Target, an HTH luxR-type domain-containing protein from Actinomycetes: MASEIREHQVLRAVEFGLAGLLHRRDAGFEQIARAVVAAASGRAELPGAVTRRLLDQLRAVQRDVLGPRGLTVSGFTERELEVLRLLADGLDTAEVALKLNYSQRTVKNIIYGVMTRFGLRNRTHAVAYAIRGGAL

Starting binder, a 119-residue nanobody: QVQLVESGGGLVQAGGSLRLSCTASGRTFGLVSMAWFRQAPGKEREFLATVVLSTDRTYYMDSVKGRFTISRDKGKNTVYLQMDSLKPEDTAVYYCTARDRRDLDVRYWGQGTQVTVSS

Predicted starting complex, target first:
């Protein structure tokens, strides 16, 4: 089990069918993660109490973590996702700017912001990172 | 590397049509999109249209939407630019370009083909 799961990975696990990453001990969260994995693999149905706790946790994460940061459950802003999708389609900065009605500088700043925040070396890496994380 | 070869340029009267073609060769298995650009004398290169090779989704610059159509032949790594209702301001060198999913920081360029629209 990973010793630490990054905040955006936790958020994705809650949203995307809950085939979860296991979290270093928070007993309530670990219990929920095991139940979700079992349900996703067909080994069990998700109990109503676990379902309620998942909904409460999603509500709390939306309120306390994502909302104040302007983030979607993927860990990216909506503007970041728009740009990343078009980059993945093979559009460059000028084409993305034209499609989204942004300046080229705005698009460059968005790409740079993503790369800096996640420690990514170039846009190829940024697109691959977003795909691996389930955001695309 | 990827090589791009354009053809179909030439002289045409205003109101006429031309069809440009571009064939990609070499290491083409990673290509994600192909696009047309142009460069008029004294101006910067201008994006015109893109086709995404996996989905056939197309994107057009507003100035050419409705007059130009990008398309491709899936079996031959060939893309086309059908240009209708041509105007003298469409006179430019037209470039075929491509992007590879393995390096999205690089755009491959063809040598260009001249299109001249007489009034």
């Amino acid at each position: 089990m990973a010793s630490e799961i990054r905040e955006h990975q936790v958020l994705r696990a809650v949203e995307f069918g809950l085939a979860g990453l296991l979290h270093r001990r928070d007993a309530g969260f670990e219990q929920i993660a095991r139940a979700v994995v079992a349900a996703a693999s067909g080994r069990a149905e998700l109990p109503g109490a676990v379902t309620r706790r998942l909904l409460d946790q999603l509500r709390a994460v939306q309120r306390d973590v994502l909302g104040p940061r302007g983030l979607t459950v993927s860990g990216f802003t909506e503007r970041e996702l728009e740009v990343l999708r078009l980059l993945a389609d093979g559009l460059d900065t000028a084409e993305v700017a034209l499609k989204l009605n942004y300046s080229q500088r705005t698009v460059k700043n968005i790409i740079y912001g993503v790369m800096t925040r996640f420690g990514l070396r170039n846009r190829t890496h940024a697109v691959a990172y977003a795909i691996r994380g389930g955001a695309l | 590397q990827v090589q791009l070869v354009e053809s179909g340029g030439g002289l045409v009267q205003a109101g006429g049509s031309l069809r440009l073609s571009c064939t990609a060769s070499g290491r083409t298995f990673g290509l994600v999109s192909m696009a047309w650009f142009r460069q008029a004398p004294g101006k910067e290169r201008e994006f015109l249209a893109t086709v995404v090779l996996s989905t056939d989704r197309t994107y057009y610059m507003d100035s050419v939407k409705g007059r130009f159509t990008i398309s491709r032949d899936k079996g031959k790594n060939t893309v086309y630019l059908q240009m209708d209702s041509l105007k003298p301001e469409d006179t430019a060198v037209y470039y075929c370009t491509a992007r590879d999913r393995r390096d999205l920081d690089v755009r491959y360029w063809g040598q260009g083909t001249q299109v001249t629209v007489s009034s």

Numbering runs sequentially along each chain, with no antibody scheme. All structures here are computed, and every statement about binding is a prediction from a modeled interface, not a measurement.

The site centers on a short target loop, G90, L91 and D92, with nearby helices supplying acidic D89 and E95 and a patch formed by R123, T124 and V127. The binder's CDR2 meets D89 and L91, while its framework rests against E95 and L98. Its CDR3 spans the loop and the patch.

## Variant 1: R99N

For the R99N variant, predicted binding deteriorates sharply. In the parent sequence, the best design so far, CDR3 residue R99 lies against target G90 and D92, near the like-charged R123. With asparagine, the binder finds no reliable pose. A long, positive side chain beside D92 seems to be worth any repulsion from R123, and R99 stays.

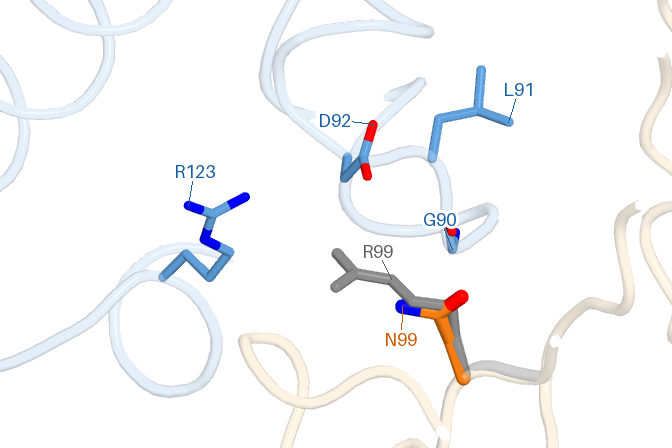
R99N laid onto the parent's pose, with the old side chain gray, the new one orange, and target G90, L91, D92 and R123 blue. Here and below, any dashes link polar atoms that lie close in one sampled model; the text counts only contacts that most of the models share.

## Variant 2: Y59T, R99K, R102F

When Y59T, R99K and R102F enter the parent sequence, predicted binding improves. Binder K99 keeps the contact with target G90 and forms a salt bridge with D92 that arginine did not make. In CDR2, the smaller T59 still hydrogen-bonds to target D89 and touches L91, but gives up target L86 and K99. CDR3 position 102 only grazes target T124, before and after.

Elsewhere, binder T50 gains a hydrogen bond to the D89 backbone, and binder R107 loses its salt bridge with E95. The lysine's charge pairing is a plausible source of the gain, though no change is isolated. All three carry forward.

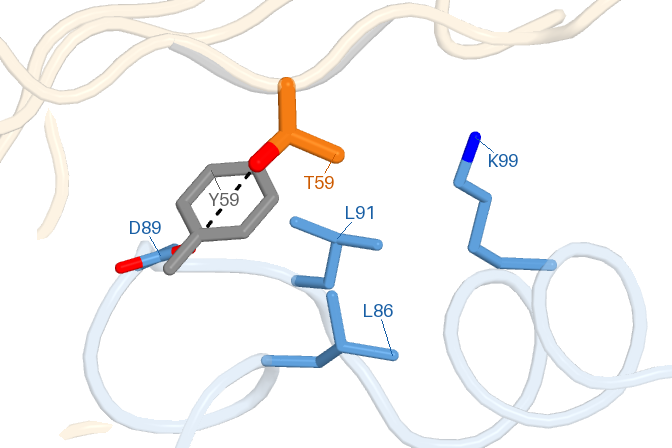
Y59T, with the old binder laid onto the new pose, near target L86, D89, L91 and K99.

## Variant 3: V52T

The expected effect of V52T is that binding gets neither stronger nor weaker. This CDR2 valine rests against target D89, and the similarly sized threonine hydrogen-bonds to it instead. Binder T59 meanwhile loses its own bond to D89, so the exchange may simply cancel out. The parent keeps V52.

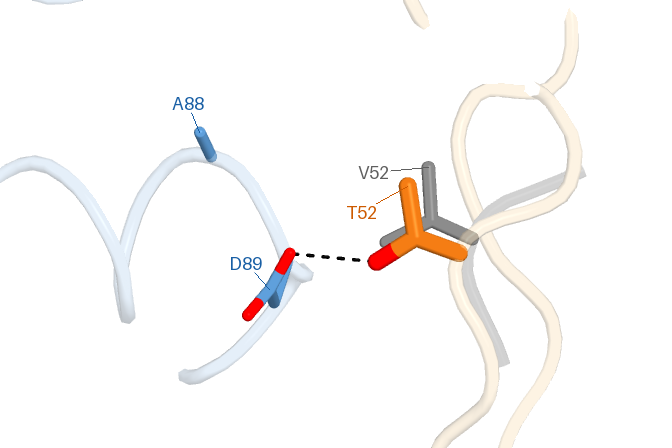
V52T beside target A88 and D89.

## Variant 4: S33T, K99L, R101Y

With S33T, K99L and R101Y, predicted binding falls steeply. In the parent, CDR1 residue S33 hydrogen-bonds to the target's D89 backbone, and R101 in CDR3 just brushes T124. The variant cannot be placed confidently. Leucine cannot replace binder K99's salt bridge with D92, a likely cost, though the other changes may contribute. None is kept.

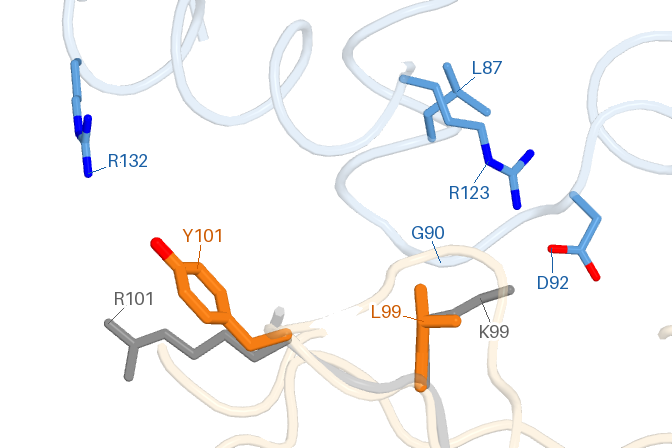
R101Y and K99L laid onto the parent's pose, with target L87, G90, D92, R123 and R132.

## Variant 5: S33K, R57E, D103V

Introducing S33K, R57E and D103V greatly weakens predicted binding. Binder R57, in CDR2, sits near target R85, so reversing its charge could relieve repulsion, but it also brings an acid toward D89. Lysine may crowd the space where S33 meets the target backbone, while D103 in CDR3 has only a glancing contact with T124. No dependable pose emerges to separate these effects, and the parent stands.

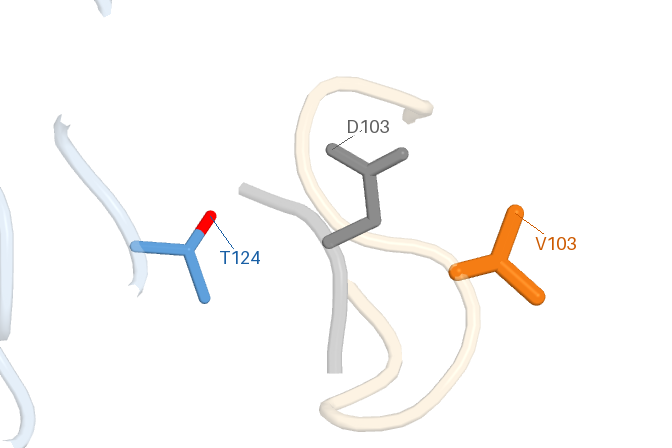
D103V laid onto the parent's pose, beside target T124.

## Variant 6: S54M, D103Y, L104G

The expected effect of S54M, D103Y and L104G is much weaker binding. Binder S54 and D103 have little contact to lose. CDR3 residue L104, however, hydrogen-bonds through its backbone to target R123 and T124 and nestles against T124 and V127. Glycine removes that side chain and adds flexibility, which may explain why no convincing pose appears. The changes are dropped.

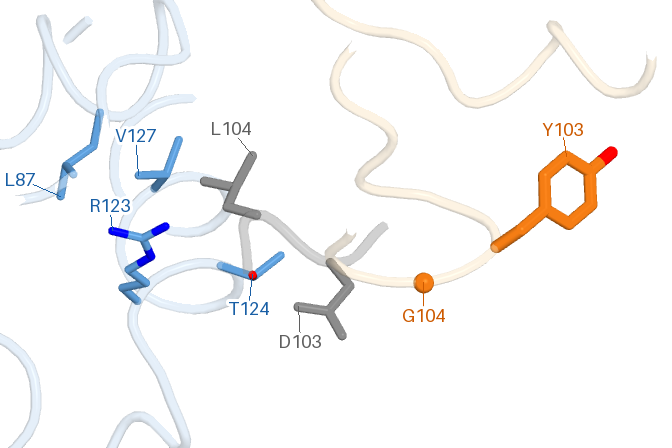
L104G and D103Y laid onto the parent's pose, with target L87, R123, T124 and V127.

## Variant 7: S54I

For the S54I variant, predicted binding deteriorates. Neither residue at this CDR2 position touches the target consistently, and binder R107 even regains its salt bridge with E95. The contacts do not explain the loss. S54 stays.

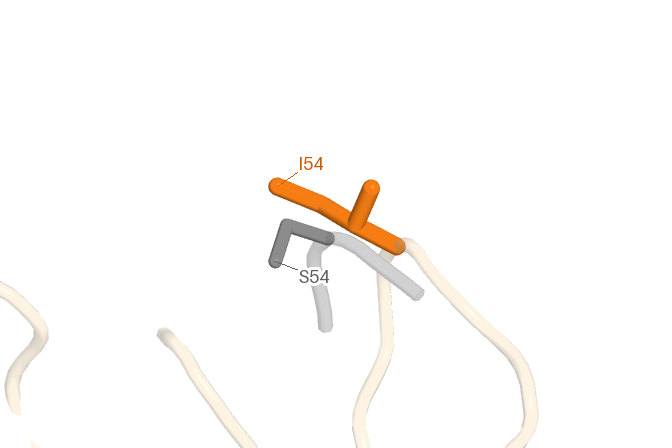
S54I, with no target residue close enough to draw.

## Variant 8: S33D, S54Y, L104S

When S33D, S54Y and L104S are introduced, predicted binding is severely weakened. The model offers no trustworthy pose, so the parent's contacts are the only guide. Serine at 104 offers little hydrophobic surface to target V127, and aspartate at 33 puts a negative charge near target D89. Either could hurt, as could a bulkier residue at 54. The parent is retained.

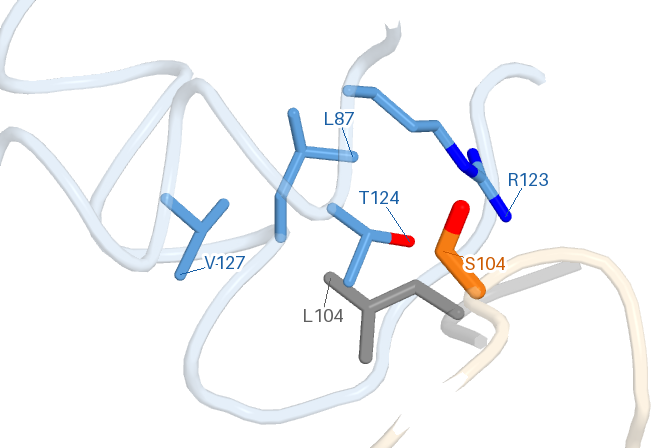
L104S laid onto the parent's pose, with target L87, R123, T124 and V127.

## Variant 9: L104N

L104N is expected to make binding far weaker. The binder has no reliable placement, and this time one change is responsible. Asparagine is close to leucine in size and could make the same backbone hydrogen bonds, but it is polar. The inference is that leucine's fit against target T124 and V127 helps hold that backbone in position. L104 stays.

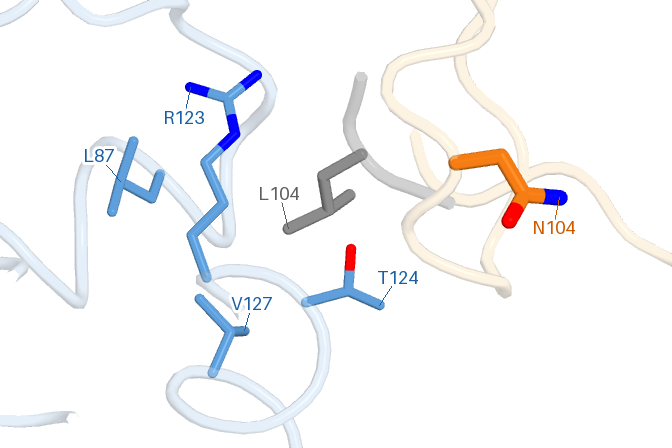
L104N laid onto the parent's pose, with target L87, R123, T124 and V127.

## Variant 10: S33A, V52T, D56G

For the variant with S33A, V52T and D56G, predicted binding improves. A33 gives up serine's hydrogen bond and only skims target D89 and G90. T52 again gains a bond to D89 as binder T59 loses one, and CDR2 position 56 makes no steady contact either way.

The contacts do not account for the gain. Since V52T alone was neutral, the other changes probably matter, perhaps by removing an acid near an acidic site or letting CDR2 relax. All three carry forward.

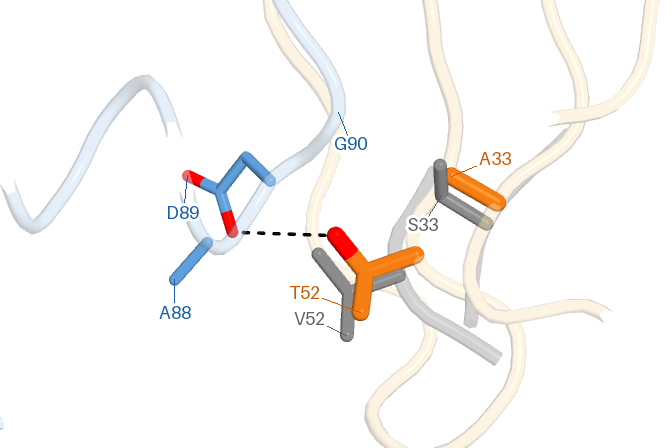
S33A and V52T with target A88, D89 and G90.

## Variant 11: T52F, R57H, L104E

Putting T52F, R57H and L104E into the new parent greatly weakens predicted binding. Phenylalanine cannot make T52's hydrogen bond to target D89, and mostly neutral histidine is a poor substitute in R57's salt bridge with the same residue. Glutamate also brings a charge toward hydrophobic V127. With no settled pose, any of these may be responsible, and none is kept.

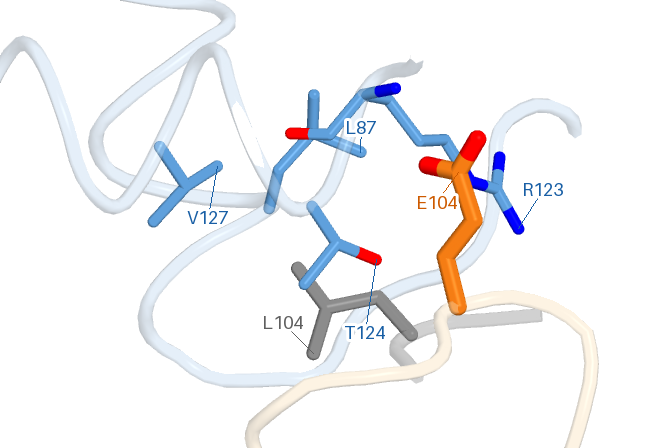
L104E laid onto the parent's pose, with target L87, R123, T124 and V127.

## Variant 12: T52V, K99R, D103N

The expected effect of T52V, K99R and D103N is much weaker binding. Binder R99 hydrogen-bonds to the target's G90 backbone but lacks lysine's salt bridge with D92, and L104 loses its backbone bond to target R123. V52 returns to resting against D89, while N103 stays at the fringe of T124.

Binder T59 and R107 recover their bonds to D89 and E95 respectively, which does not compensate. The result fits a preference for lysine at 99, without isolating it. The parent stands.

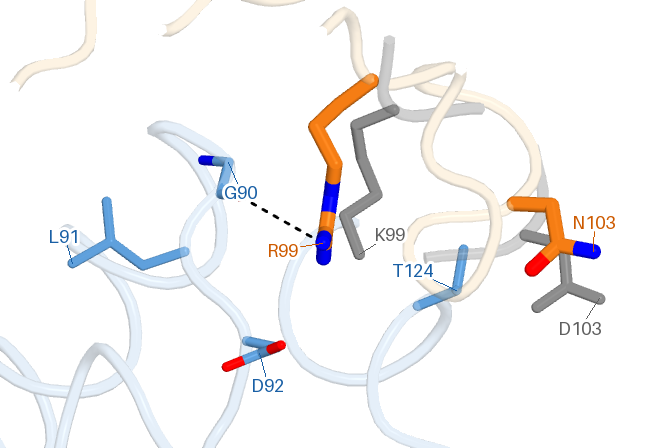
K99R and D103N with target G90, L91, D92 and T124.

## Variant 13: A33G, R101G, L104V

With A33G, R101G and L104V, predicted binding deteriorates badly. Binder A33 and R101 make little or no contact, yet the variant has no clear pose. Valine is hydrophobic but shorter than leucine and may not reach target V127, while two new glycines could loosen the loops. The changes are discarded.

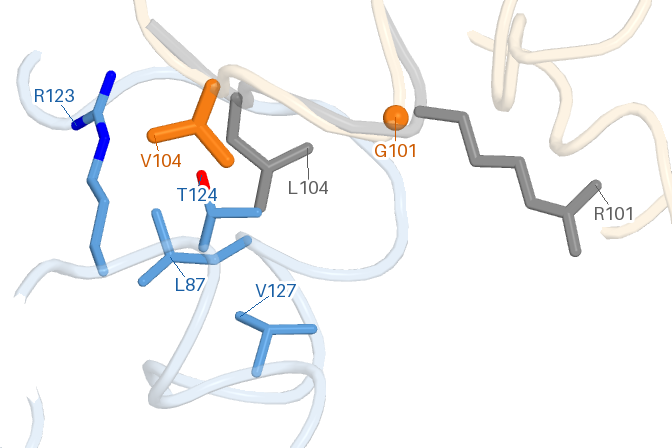
L104V and R101G laid onto the parent's pose, with target L87, R123, T124 and V127.

## Variant 14: T52I, L104M, R107M

When T52I, L104M and R107M are introduced, predicted binding is far weaker. In the parent, CDR3 residue R107 hydrogen-bonds to the target's G90 backbone and pairs with D92, and methionine can replace neither interaction. I52 lacks the hydroxyl that bonds to D89, and M104 presents a different shape to V127. No reliable pose shows which matters most, and the parent remains.

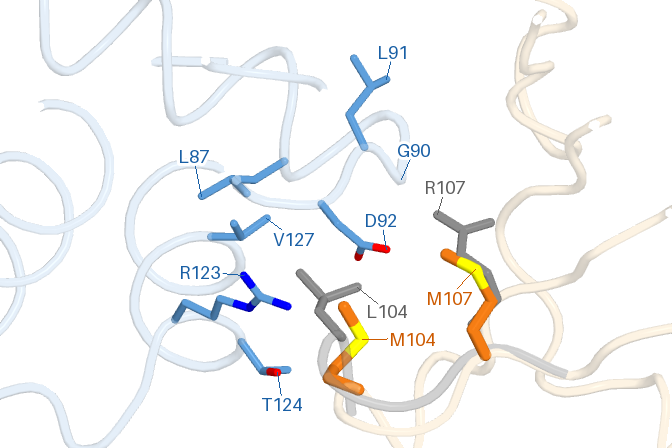
L104M and R107M laid onto the parent's pose, with target residues including G90, D92, T124 and V127.

## Variant 15: T52R

The expected effect of T52R is that binding gets stronger. Arginine replaces threonine's hydrogen bond to target D89 with a salt bridge and also lies against A88. Binder T50 regains contact with D89, and R57 settles against target R85 despite their like charges. Added reach and positive charge seem to suit this acidic spot, and the change is kept.

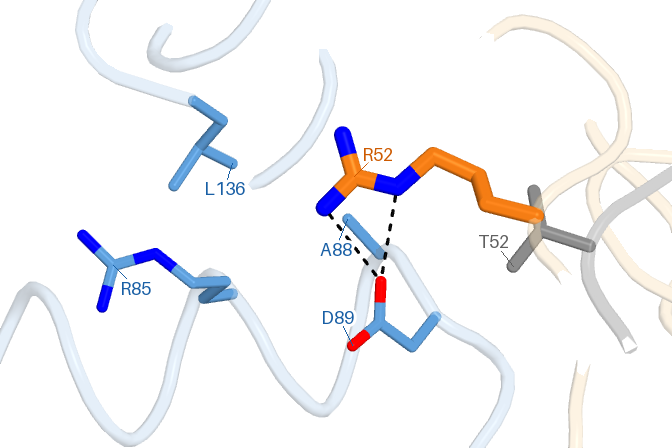
T52R with target R85, A88, D89 and L136.

## The final design

Variant 15 is the best design overall: QVQLVESGGGLVQAGGSLRLSCTASGRTFGLVAMAWFRQAPGKEREFLATVRLSTGRTTYMDSVKGRFTISRDKGKNTVYLQMDSLKPEDTAVYYCTAKDRFDLDVRYWGQGTQVTVSS

It differs from the start by S33A, V52R, D56G, Y59T, R99K and R102F. Its predicted binding is far better than the starting design's, with moderate confidence in the modeled interface.

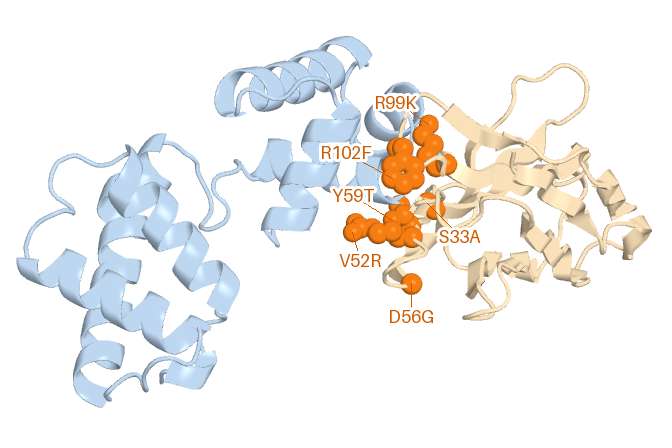
The final complex, with the target pale blue, the binder pale orange, and side chains that differ from the start as orange spheres.

## What this target wants

The predictions favor positive side chains facing the acids around the target's loop. Binder R52 and R57 pair with D89, supported by hydrogen bonds from T50 and T59, while binder K99 and R107 pair with D92. They also favor leucine at 104, against target T124 and V127, with neighboring D105 pairing with R123. In the framework, F37, F47 and M61 cover target L91, E95 and L98, and D62 pairs with target K99, though no variant tests these positions.

The clearest changes to avoid are asparagine at binder 99 or 104 and isoleucine at 54, each of which lowers predicted binding alone. The combined changes argue, less directly, against any replacement of L104, against removing positive charge at 57, 99 or 107, and against anything larger than alanine or serine at 33.